Designing a minibinder against GcvH

A lone tryptophan stands out at this site on GcvH, a glycine cleavage system protein from a Gammaproteobacteria bacterium. It lies among strands rich in small side chains, bordered by loops bearing lysines and arginines.

Target sequence: MGIVKGCELPEDLYYHVDGNVWARLREDGSLDIGMTAYACSLAGQIVSFTPRKIGKTVRQDKSCGTVESGKWVGPVKAPVSGDIVAINEDVVADPGLINRDPYGAGWVVRMQPSSWETDRDSLLTGDAALAAFAARMEADGFGGC

Starting minibinder, 66 residues: ESLEEYIDREVEELVALTEDGDDIEYLRNLKRKFKRKAAEADPAEKPIYREQFEDFMADLAEEINQ

The predicted pose of the binder on its target:
């Protein structure tokens, strides 16, 4: 388990650092997508998640869903281009799962990537991801999780 | 024009260009969320919500109109 400024960042995930989202590659080639612990710290308590519909094609960096917290409404940016193939209905019913278990039960959508090999090259994992988040947290003036 | 009226107008302009019913529903759900934040905002918060809204709409307009 990686930790940067008190924020958990599992080292075995792919990260879109600018979008502040993680992707977990599944055995079938699809990706579970979620918000990082850092994103949750910035957003505060999440009160709603509204996904795009199953079957929608979403390009990398575009919204695969909307997250609302007390003072913020913003996108979950897709870390890859692809199709939405599943929605975490537990998160739709209980959005606070994103805050309580961001890397487990708090996954939000599942995507089938259209160009995984290409899009993977734009993502970071392991020590490179931790270093990039450290730099982003410093640039953001973030005090820690 | 109030921030609420601005949000309503901008979303409905994009809806008018949108054929997919699921995308229309998504846009209108987003409109309701931003209008509620705008209605609850104090004067200092309104520019922040306006910027968040404009950024989100720019991305959605590009994505929906592909």
């Amino acid at each position: 388990m990686g930790i940067v400024k008190g924020c958990e960042l599992p080292e075995d995930l792919y990260y879109h650092v600018d979008g502040n989202v993680w992707a977990r590659l599944r055995e079938d080639g699809s990706l579970d997508i979620g918000m990082t612990a850092y994103a949750c710290s910035l957003a505060g308590q999440i009160v709603s998640f509204t996904p795009r519909k199953i079957g929608k094609t979403v390009r990398q960096d575009k919204s695969c869903g909307t997250v609302e917290s007390g003072k913020w409404v913003g996108p979950v940016k897709a870390p890859v281009s692809g199709d939405i193939v599943a929605i975490n209905e537990d998160v739709v019913a209980d959005p606070g799962l994103i805050n309580r278990d961001p890397y487990g039960a708090g996954w939000v959508v599942r995507m089938q990537p259209s160009s995984w090999e290409t899009d993977r090259d734009s993502l970071l994992t392991g020590d490179a991801a931790l270093a990039a988040f450290a730099a982003r947290m410093e640039a953001d003036g973030f005090g820690g999780c | 024009e109030s921030l609420e009226e601005y949000i309503d107008r901008e979303v409905e302009e994009l809806v008018a260009l949108t054929e997919d019913g699921d995308d229309i529903e998504y846009l209108r759900n987003l409109k309701r969320k931003f209008k509620r934040k705008a209605a609850e905002a104090d004067p200092a918060e309104k520019p922040i919500y306006r910027e968040q809204f404009e950024d989100f709409m720019a991305d959605l307009a590009e994505e929906i109109n592909q």

All structures and binding outcomes here are computed rather than measured. Each step modifies the running best, initially the starting design, and its substitutions carry forward only where stated. Residues belong to the binder unless labelled as the target's.

Step 1. Is the binder weaker or stronger with D22Q+R36H+Y49F?

Prediction: Much weaker. In helix 2, Q22 still rests against target K53, but H36 loses arginine's salt bridge to target E68. In helix 3, F49 loses tyrosine's contact with target K71. Either loss could contribute.

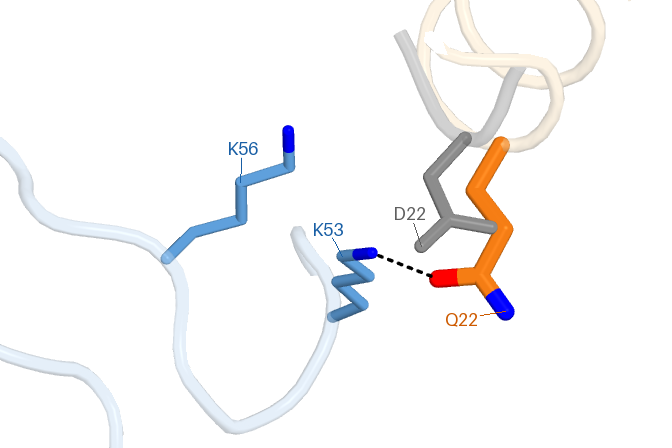
D22Q beside target K53 and K56, with the old side chain gray, the new one orange and target residues blue. These views use one predicted model apiece and draw its polar contacts as dashes; some don't hold up in repeat predictions, and the text doesn't count them.

Step 2. How does E62D alter recognition of the target?

Prediction: Recognition is essentially unchanged. The shorter acid in helix 3 keeps the salt bridge to target K62 and adds one to target R59, without evident benefit.

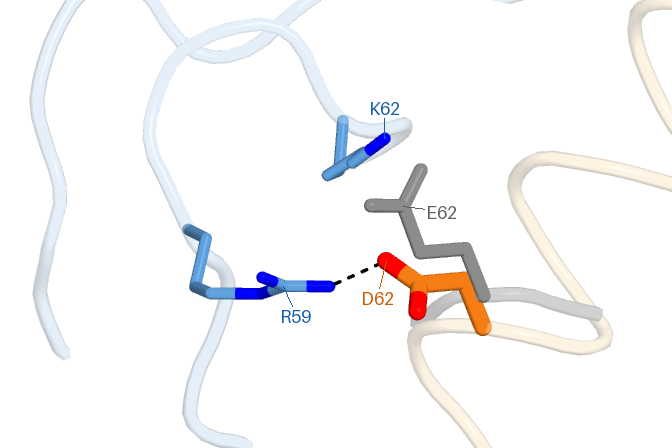
E62D with target R59 and K62.

Step 3. Is there any binding benefit from Q52E+L60R+Q66S?

Prediction: None, it is a large liability. In helix 3, Q52 only grazes target K71, W72 and V73, and L60 grazes target S63, while terminal Q66 hydrogen-bonds to target R59. The variant cannot be placed reliably, so its contacts offer no explanation.

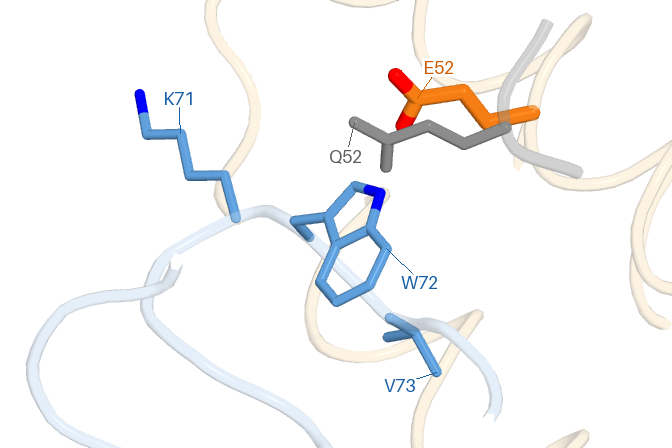
Q52E with target K71, W72 and V73.

Step 4. Does D23Q+E62Q+E63Q sacrifice binding strength?

Prediction: Yes, a great deal. D23 in helix 2 pairs with target R52 and K56, E62 with target K62, and E63 with target R59. Neutralising these acids together plausibly removes too much attraction to the basic loops, and no dependable binding arrangement emerges.

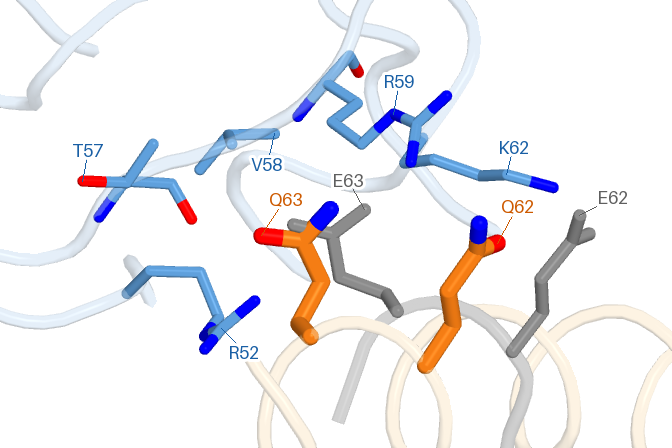
E63Q and E62Q near target V58, R59 and K62.

Step 5. Is Y26S+K33R+E63W a gain, a loss or neutral for binding?

Prediction: A large loss. In helix 2, Y26 lies against target T50, R52 and G65, and K33 hydrogen-bonds to target T50. Serine cannot fill the ring's space, and W63 cannot form a salt bridge to target R59, but the variant's placement is too uncertain to assign blame.

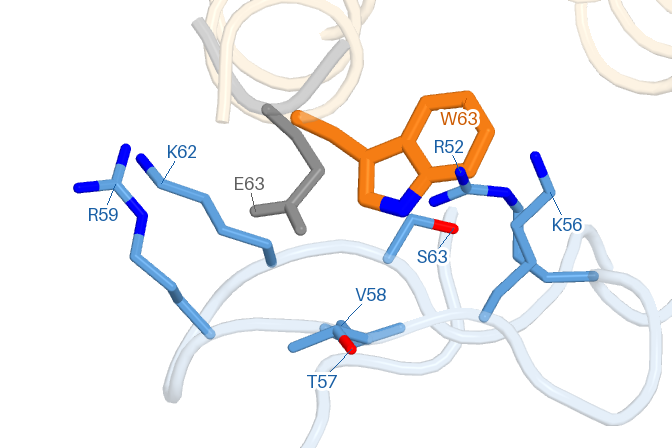
E63W overlaid on the earlier design's pose, near target R52, R59 and K62.

Step 6. Does Q66Y make the binder weaker or stronger?

Prediction: Neither. Tyrosine still leans on target R59 without glutamine's hydrogen bond, suggesting that this bond at the chain's end matters little.

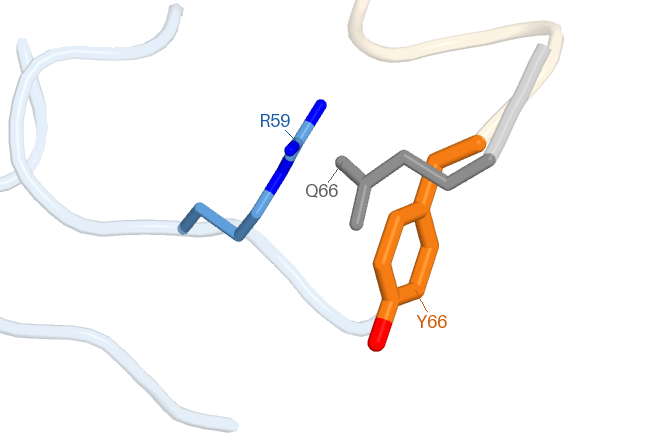
Q66Y with target R59.

Step 7. What does K33N+F34W+R36V do to recognition?

Prediction: Recognition worsens sharply. Along helix 2, N33 keeps the hydrogen bond to target T50 and W34 the contact with target V73. However, K33's packing and R36's salt bridge with target E68 disappear, a plausible cause.

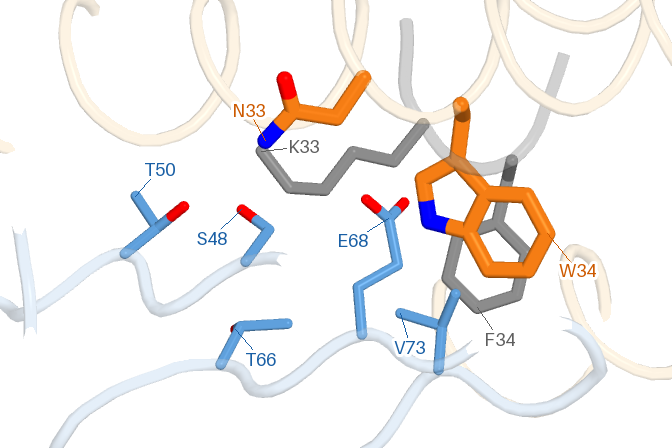
K33N and F34W near target T50, E68 and V73.

Step 8. Does D23G bring any binding benefit?

Prediction: None, it does considerable harm. The salt bridges to target R52 and K56 vanish, and E63 shifts from target R59 to target R52. Glycine may also loosen helix 2, so lost charge need not be the explanation.

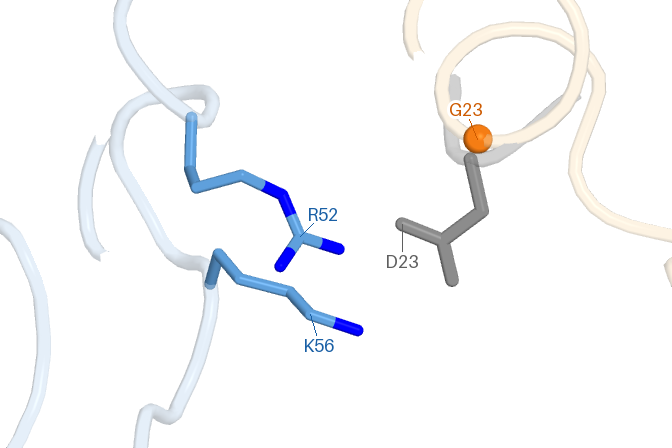
D23G with target R52 and K56.

Step 9. Is binding strength sacrificed by D23S+Y26K+F56L?

Prediction: Yes, heavily. Besides D23's acid and Y26's ring, this removes the helix 3 ring that covers target S63, T66, G74 and P75. Losing so much flat packing surface is probably costly, though the variant has no trustworthy geometry to inspect.

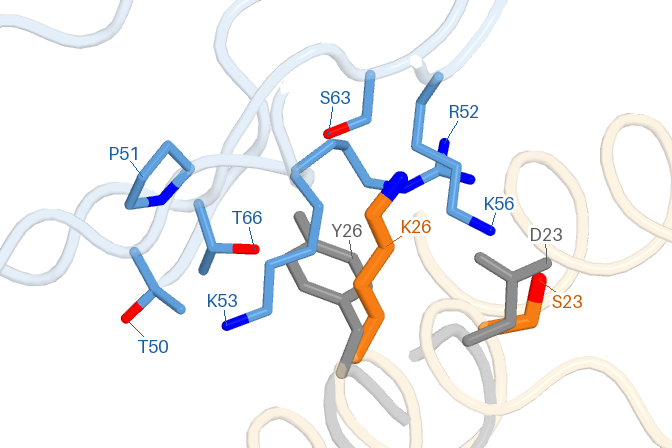
Y26K and D23S overlaid on the earlier design's pose, near target T50, R52 and K56.

Step 10. Does N29D count as gain, loss or neutral?

Prediction: Gain. This helix 2 position hydrogen-bonds to target T50 before and after, and the added negative charge may suit the basic surroundings. Elsewhere, Q52 engages target W72 and the backbone of target V73, while E63 moves its salt bridge from target R59 to target R52. N29D enters the running best.

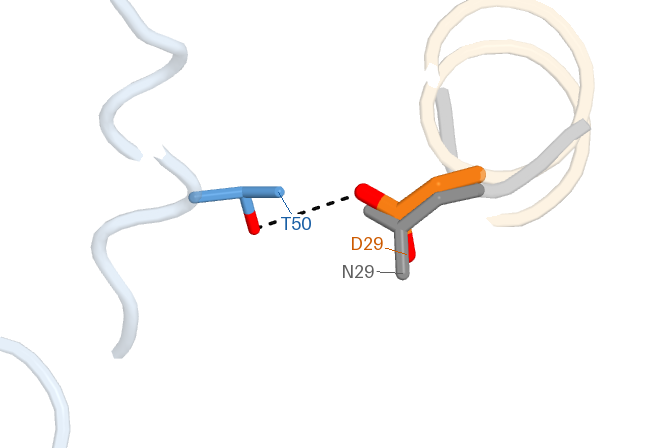
N29D with target T50.

Step 11. Is binding weaker or stronger with L17E+F56Y+N65R?

Prediction: Neither. Y56 preserves phenylalanine's packing and adds hydrogen bonds to target S63 and T66. Losses elsewhere, including loop residue D20's salt bridge to target K56, may offset them. Positions 17 in helix 1 and 65 in helix 3 make no lasting target contact in either form.

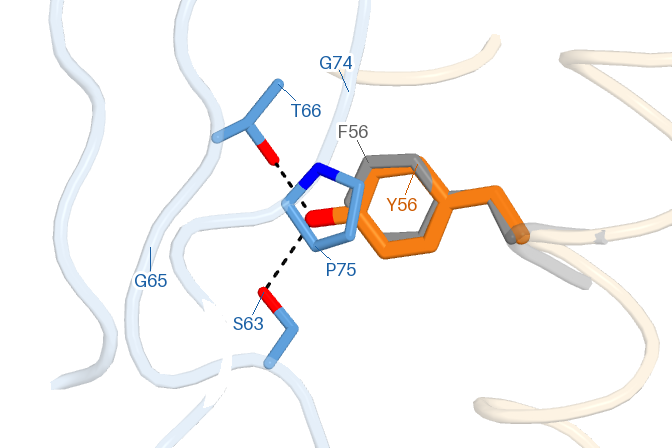
F56Y near target S63, T66, G74 and P75.

Step 12. How does F56D change recognition?

Prediction: Recognition worsens. Aspartate only brushes target G74 and P75, and Q52 loses its hold on target W72 and V73. A small, charged group appears unable to replace a ring lying across these strands.

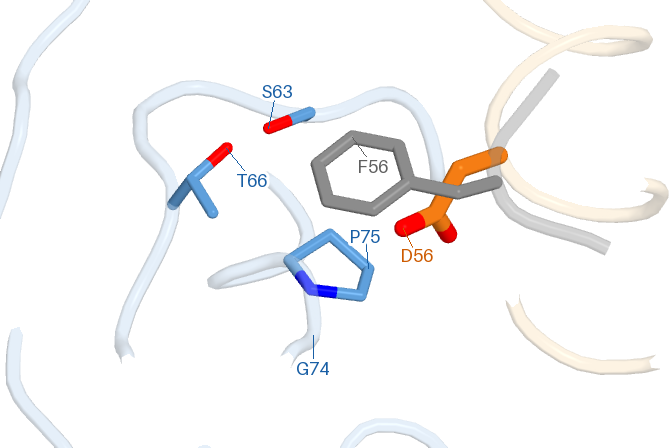
F56D with target S63, T66, G74 and P75.

Step 13. Does binding benefit from D23N+R36K+E62R?

Prediction: No, it suffers. N23 trades salt bridges for hydrogen bonds with target R52 and K56. K36 fails to hold target E68 despite keeping a positive charge, and R62 turns attraction to target K62 into likely repulsion. Their separate costs are unknown.

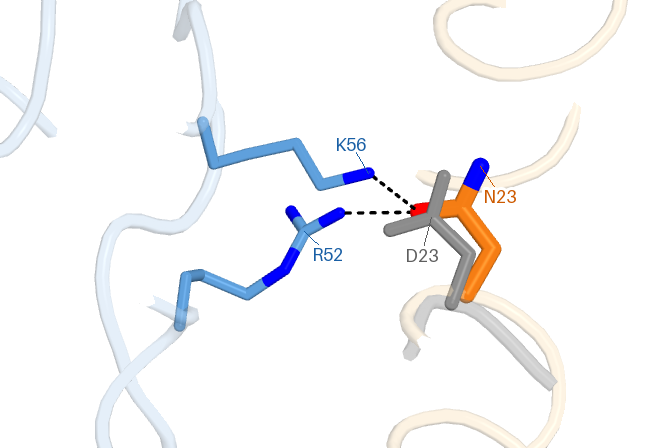
D23N with target R52 and K56.

Step 14. Does L30P+K37Y+E63D give up binding strength?

Prediction: Yes, strength falls. In helix 2, Y37 hydrogen-bonds to target E68 but lacks lysine's salt bridge there and its bonds to the backbone of target S69 and G70. D63 loses the salt bridge to target R52. Proline, replacing a leucine that skims target T66 and V73, may also distort helix 2.

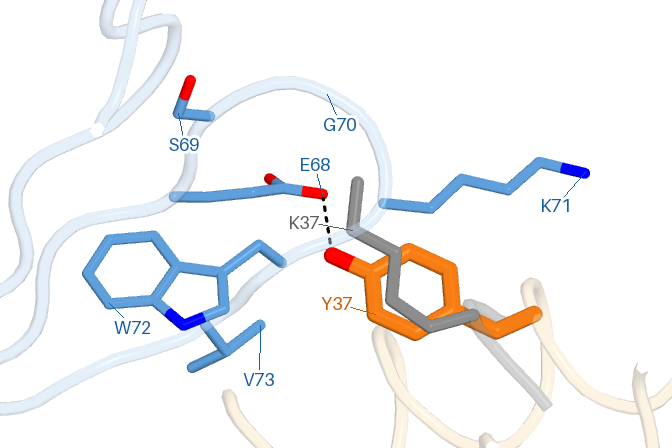
K37Y near target E68, K71 and V73.

Step 15. Is Y26F+F56Y+E62S a gain, a loss or neutral?

Prediction: Gain. F26 stays against target T50, R52 and G65 but gives up hydrogen bonds to target S63 and T66, which Y56 now supplies. S62 replaces the salt bridge to target K62 with a hydrogen bond. Since F56Y alongside Y26 is part of a neutral result in step 11, one hydroxyl between the rings may suit this patch, though no variant isolates that effect. All three substitutions join the running best.

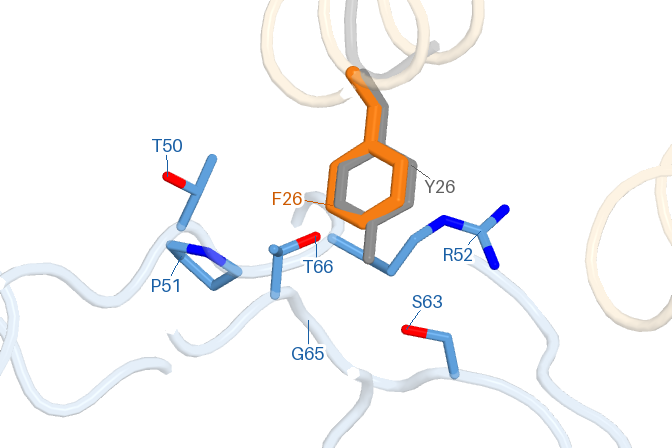
Y26F near target T50, R52, S63 and T66.

Step 16. Does Y56Q+D59E+Q66L leave the binder weaker or stronger?

Prediction: Weaker. Q56 still touches target G74 and P75 but abandons target S63 and T66, again suggesting the value of a ring. E59 in helix 3 also loses the salt bridge to target K62, and L66 lets go of target R59.

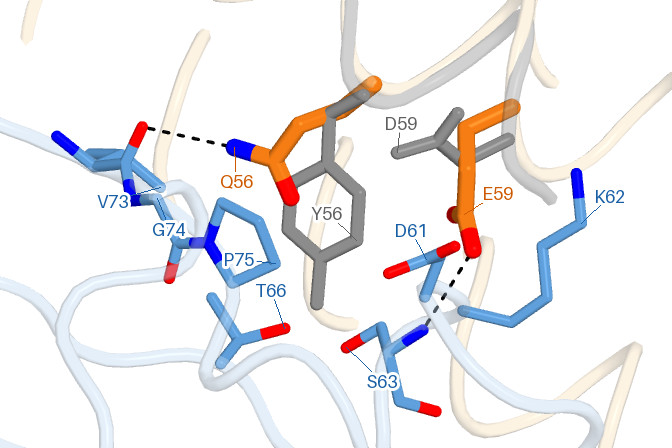
Y56Q and D59E near target K62, S63, G74 and P75.

Step 17. How is recognition affected by E25D+E45M+Q52E?

Prediction: It stays about the same. D25 in helix 2 loses a marginal contact with target K53, and position 45 in helix 3 remains out of steady contact. E52 only skims target W72 and V73, so glutamine's closer interactions there seem dispensable.

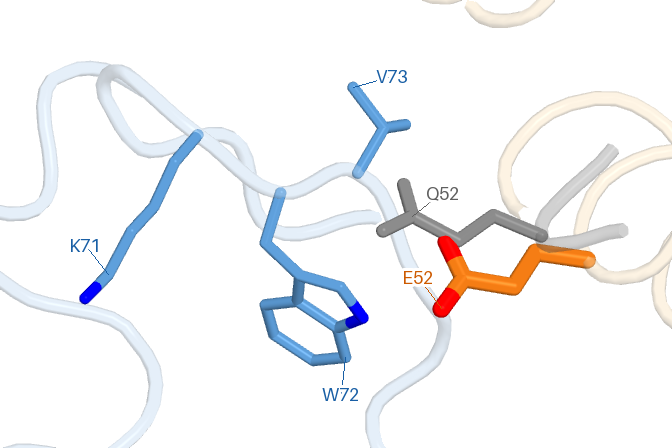
Q52E with target K71, W72 and V73.

Step 18. Does D23L+L30V+N65R sacrifice binding strength?

Prediction: No, strength improves. L23 forfeits the salt bridges to target R52 and K56, but neighbouring D22 picks up target K56. V30 remains a marginal contact, and R65 makes no steady one. The contacts do not readily explain the gain, though leucine favours a helix far more than the glycine of step 8. All three substitutions are kept.

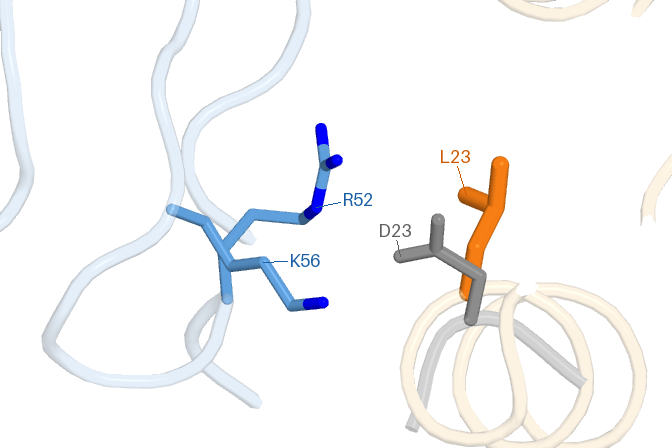
D23L with target R52 and K56.

The overall best carries D23L+Y26F+D29 from step 10, together with L30V+F56Y+E62S+N65R, and is predicted to bind far better than the start.

Final sequence: ESLEEYIDREVEELVALTEDGDLIEFLRDVKRKFKRKAAEADPAEKPIYREQFEDYMADLASEIRQ

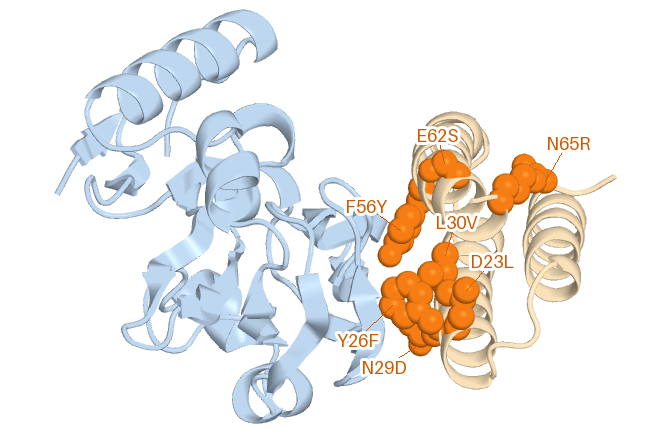
The final complex, with the target pale blue, the binder pale orange and side chains that differ from the start as orange spheres.

The predictions favour aromatic rings over the target's strands: phenylalanine at 26 against target T50, R52 and G65, and tyrosine at 56 covering target G74 and P75 while hydrogen-bonding to target S63 and T66. They also favour aspartate at 29 beside target T50, and long basic side chains, K33, R36 and K37, around target E68. Acids at 20, 22, 25 and 63 complement target R52, K53 and K56.

Position 62 accepts an acid or serine, 66 accepts tyrosine, and 23 can be leucine, at least with its accompanying substitutions. The clearest things to avoid are glycine at 23 and aspartate at 56. On the evidence of combined substitutions only, the predictions also discourage removing the ring at 26, replacing K33, R36, K37 or E63, placing a positive charge at 62, or putting proline in helix 2.